User: Which surface does the binder cover on this response regulator from Psychroflexus longus?

Target: MLDKFTVAIIDNDPLVIFATKHMVKACLTASSILTYQNPEKFIADIEAEEISIPSVILCDYDMPEMTGLEVHDNLKNFLGEEENHCCFYVVSSEDNLLLHSEKFNSDFFCGIWEKSLGVIKVQHLINKSRFNIAS

Starting binder: MSEEKFSEKDKKRLRKLFMDYFENLRDERKEFVERLERGPSEEAREMIEAIAQVDRRLYPVYKKYVLV

Advisor: It covers a largely hydrophobic face of a target helix, including L15, F18, A19 and M23, and the nearby stretch around target S116 and I120. The binder's first helix supplies most of the contacts, with help from its second. All structures and binding effects here are model predictions, so experiments might show something different.

User: In which direction does D10→I, in the binder's first helix, push predicted binding?

Advisor: Steeply downward. Binder D10 rests against target L15, but with isoleucine there is no reliable docked structure to inspect. A polar side chain may suit this spot near the start of the helix, despite its greasy neighbour. The parent sequence keeps D10.

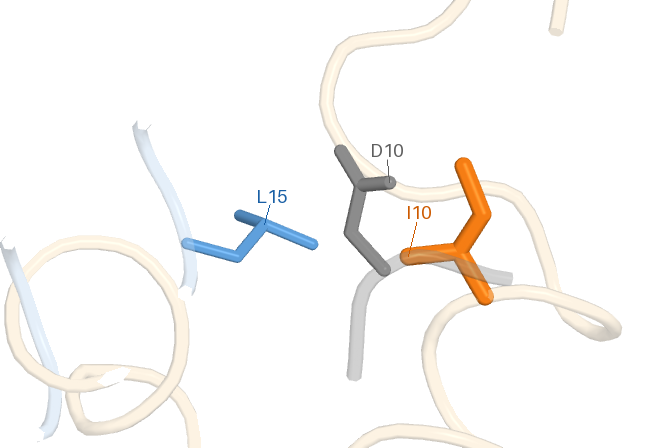
Binder D10→I is overlaid on the earlier pose near target L15, with the old side chain gray, the new one orange and the target blue. In every panel, a dashed line is a polar contact in that particular model; the text counts only contacts that most of the models share.

User: Does the Y21→H variant, changed in the middle of that helix, lose affinity?

Advisor: No, it gains a great deal of predicted affinity. Binder Y21 touches target A19, T20, M23, K115, S116 and V119, hydrogen-bonding to T20 and the K115 backbone. Histidine keeps A19, M23 and S116 and bonds to the target L117 backbone instead.

The binder also shifts. Its N24 bonds to the backbone of target L117 and its E28 to that of V119, while its F18 and F22 give up some packing. The smaller ring probably lets the helix settle where it can reach the target's exposed backbone. H21 joins the parent sequence.

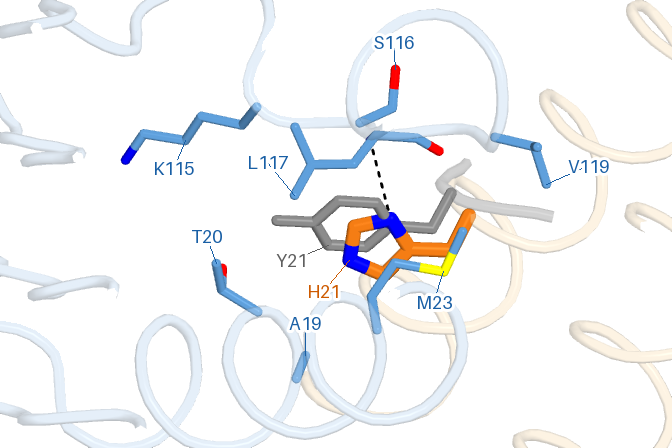
Binder Y21→H is shown with target A19, T20, M23 and K115 to L117.

User: Is the binder worse after N24→V, one turn further along?

Advisor: No, it is predicted to bind better. Binder N24 gives up its hydrogen bond to target L117, but valine nestles against target S116, L117, G118 and K121, and binder L25 now reaches G118. Compact nonpolar packing on this loop seems to be worth more than that bond. V24 is carried forward alongside H21.

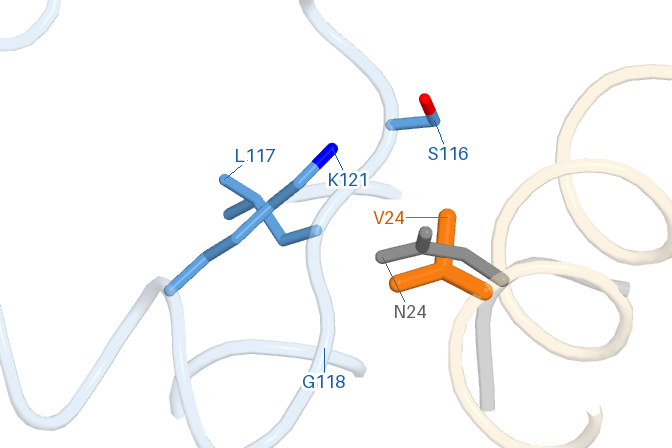
Binder N24→V is shown with target S116, L117, G118 and K121.

User: If L14→F goes into the first helix, is the complex more or less stable?

Advisor: Much less stable, by prediction. Binder L14 touches target L15. Phenylalanine adds target F18, but binder F6 loses its own contact with that ring. The bulkier side chain may disturb a cluster that leucine already fits, so L14 stays.

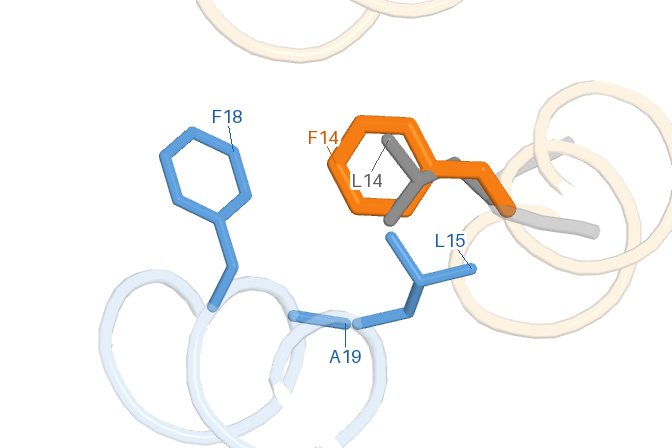
Binder L14→F is shown with target L15, F18 and A19.

User: Which way does D10→Q move binding?

Advisor: Nowhere; predicted binding stays about level. Glutamine touches target L15 just as aspartate does, so the negative charge looks dispensable. Together with the isoleucine result, this suggests that polarity matters more than charge here. The parent sequence is unchanged.

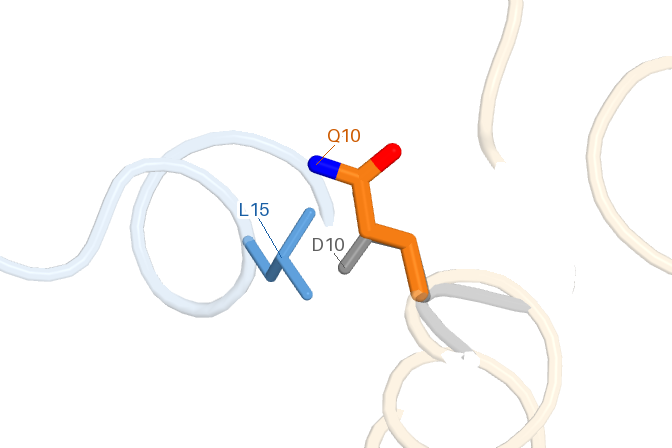
Binder D10→Q is shown beside target L15.

User: Does R57→M, in the binder's second helix, cost affinity?

Advisor: Yes, predicted affinity falls. In the parent's pose, binder R57 lies against target A26 and T29 and hydrogen-bonds to the A26 backbone. Methionine keeps both contacts but cannot donate that bond, which likely explains the loss. R57 is retained.

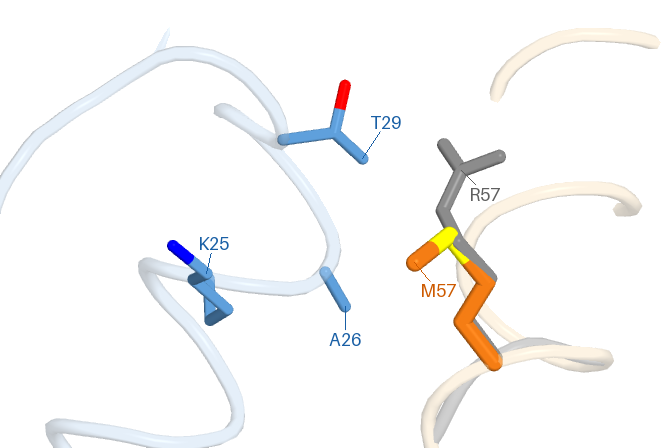
Binder R57→M is shown with target K25, A26 and T29.

User: Is the variant with S2→D, in the binder's opening loop, a worse binder than the parent sequence?

Advisor: No, it is expected to bind about the same. Binder S2 has no lasting contact, whereas aspartate touches target F18 and forms a salt bridge with target K21. Binder V24 meanwhile loses target K121. An exposed charge pair on a probably mobile tail may add little, and the change is not kept.

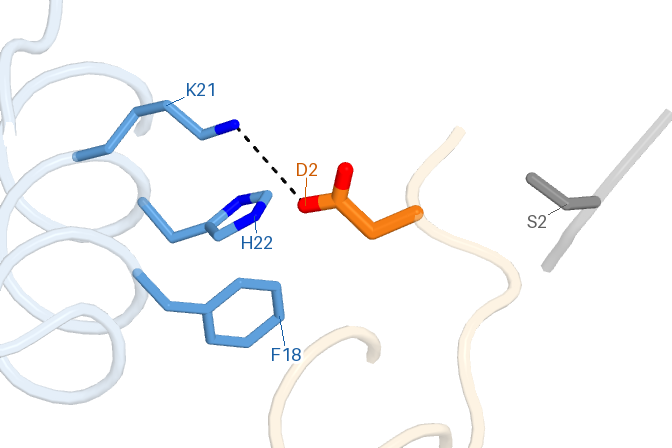
Binder S2→D is shown near target F18, K21 and H22, with the old binder overlaid on the new pose.

User: With L58→P in the second helix, is the complex more or less stable?

Advisor: Far less stable in the model. Binder L58 sits against target H22 and M23, and the proline variant yields no trustworthy arrangement of the two chains. Proline lacks the backbone NH that a helix needs, so it probably distorts the helix as well as removing leucine's packing. L58 stays.

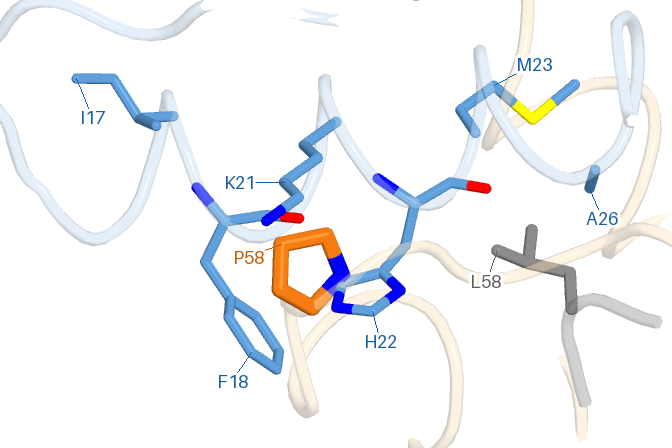
Binder L58→P is overlaid on the earlier pose near target H22, M23 and A26.

User: In which direction does R13→K, in the first helix, push binding?

Advisor: Neither way, according to the prediction. Both side chains form a salt bridge with target D13 and lie against target L15. A positive charge on a long, flexible stem appears sufficient. The parent sequence keeps arginine.

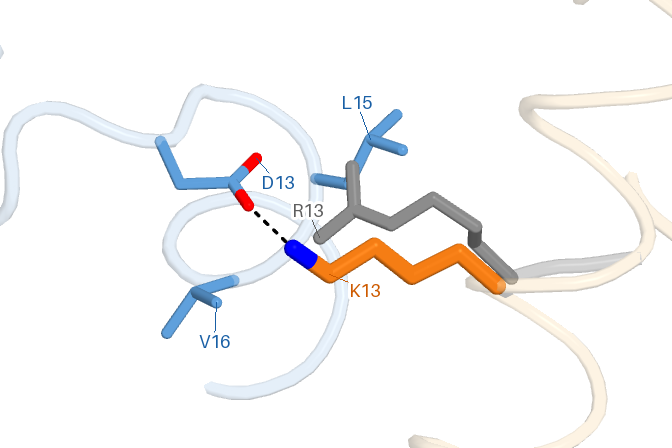
Binder R13→K is shown with target D13, L15 and V16.

User: Does the V61→H variant, changed late in the second helix, lose affinity?

Advisor: Yes, it is predicted to lose affinity. Histidine touches target F18 and H22, as valine does. Elsewhere, binder L14 gains target F18 and binder V24 loses target G118. These contacts offer no clear explanation, though a polar ring may be less comfortable here than a small hydrophobic group. V61 remains.

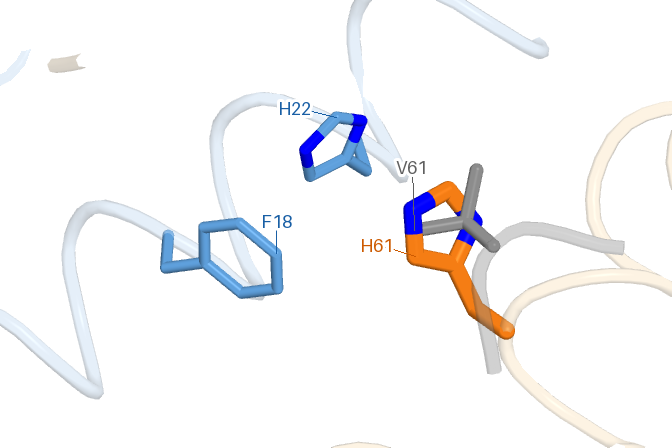
Binder V61→H is shown with target F18 and H22.

User: Does V24→Y make the binder worse than the parent sequence?

Advisor: Yes, its modelled binding is weaker. Tyrosine trades valine's contacts for target K115, V119 and I120, with a hydrogen bond to K115. The pose moves, and binder H21 loses both target S116 and its bond to the L117 backbone. The ring seems too large for valine's place against the loop, so V24 is kept.

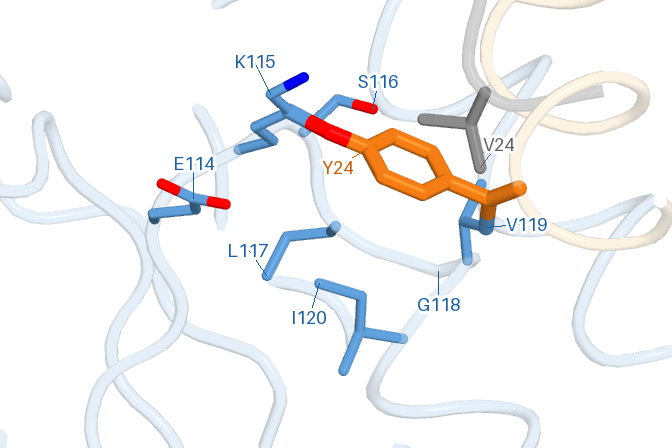
Binder V24→Y is shown with the target stretch from E114 to I120.

User: Would R57→P make the complex more or less stable?

Advisor: Much less stable, the model predicts. Binder R57 holds target A26 and T29, while the proline variant has no dependable pose. Like methionine, proline cannot supply the bond to A26, and it probably bends the helix too, which would fit the larger loss. Arginine stays.

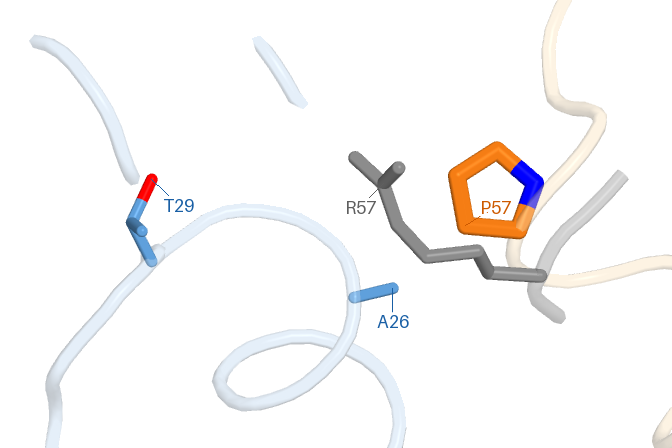
Binder R57→P is shown with target A26 and T29.

User: Where does F18→T, in the binder's first helix, take binding?

Advisor: Sharply downward in the prediction. Binder F18 presses on the target's own F18 and A19, whereas threonine only grazes A19. Binder L14 and L17 also lose target L15 and A19 respectively, and new contacts elsewhere do not compensate. A small polar side chain probably leaves this hydrophobic patch underfilled. The parent sequence keeps F18.

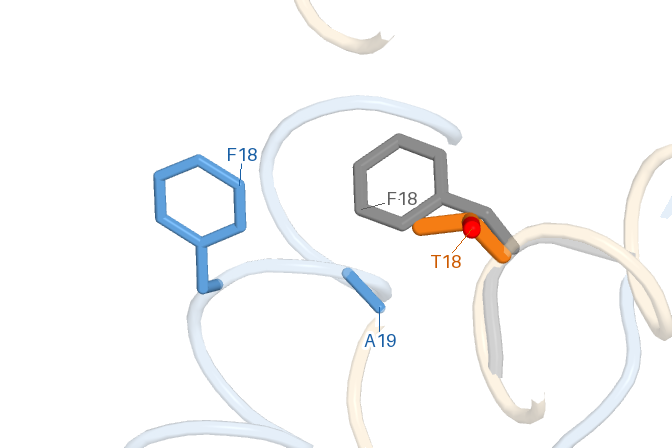
Binder F18→T is shown with target F18 and A19.

User: Does I48→V, in the second helix, give up any affinity?

Advisor: No, predicted affinity is essentially preserved. Neither side chain makes a consistent contact with the target, and the binder seems to tolerate losing one carbon here. The change is not carried forward.

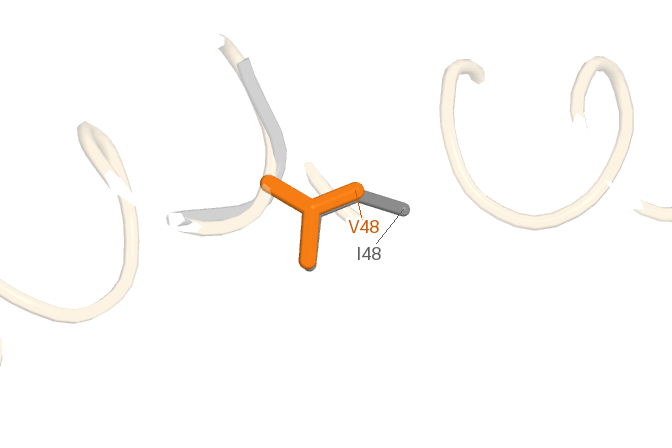
Binder I48→V is shown with no target residue close enough to draw.

User: Is the binder worse after L14→I?

Advisor: Yes, it is expected to bind worse. Both residues touch target L15, so the contacts do not explain the drop. Isoleucine branches closer to the backbone and suits helices less well. Since phenylalanine also does worse, leucine's particular shape may matter, and it stays.

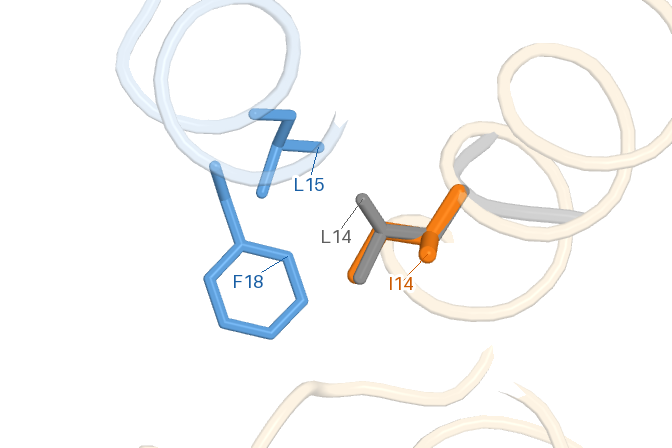
Binder L14→I is shown with target L15 and F18.

User: If A50→F goes into the second helix, is the complex more or less stable?

Advisor: About equally stable, as computed. Binder A50 just brushes target V119, while phenylalanine reaches target C27, V119 and Q123. However, binder V24 loses target K121 and binder L25 loses target G118, so the gains and losses may cancel. The parent sequence keeps A50.

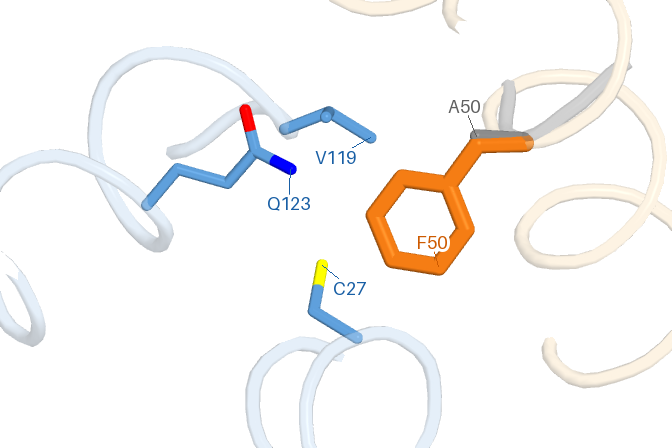
Binder A50→F is shown with target C27, V119 and Q123.

User: Which design is best overall?

Advisor: The one carrying Y21→H and N24→V. It has a confidently modelled interface and is predicted to bind far better than the starting binder.

Final binder: MSEEKFSEKDKKRLRKLFMDHFEVLRDERKEFVERLERGPSEEAREMIEAIAQVDRRLYPVYKKYVLV

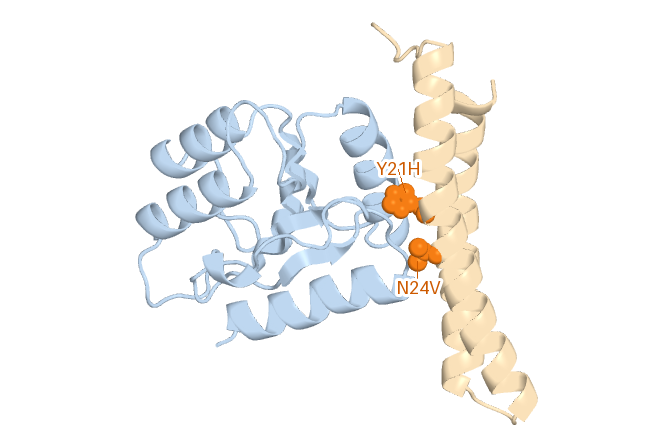
The whole final complex shows the target in pale blue and the binder in pale orange, with the changed side chains, H21 and V24, as orange spheres.

User: What does this target want from a binder?

Advisor: The predictions favor hydrophobic cover for the target helix, with leucine at binder position 14, a large ring at 18, leucine at 58 and valine at 61. Around the target's S116 to G118 loop, they favor moderate size and bonds to the backbone: binder H21 bonds to L117, V24 fits closely beside it, and E28 bonds to V119 and I120. At the edges, binder R57 supplies a donor for target A26, position 13 takes arginine or lysine opposite target D13, and position 10 accepts aspartate or glutamine.

They disfavor proline in the second helix, tyrosine at binder position 21 or 24, isoleucine at 10, and shrinking binder F18 to threonine. Extra contacts at binder positions 2 and 50 bring no clear predicted benefit, so a new contact is best judged together with what it displaces.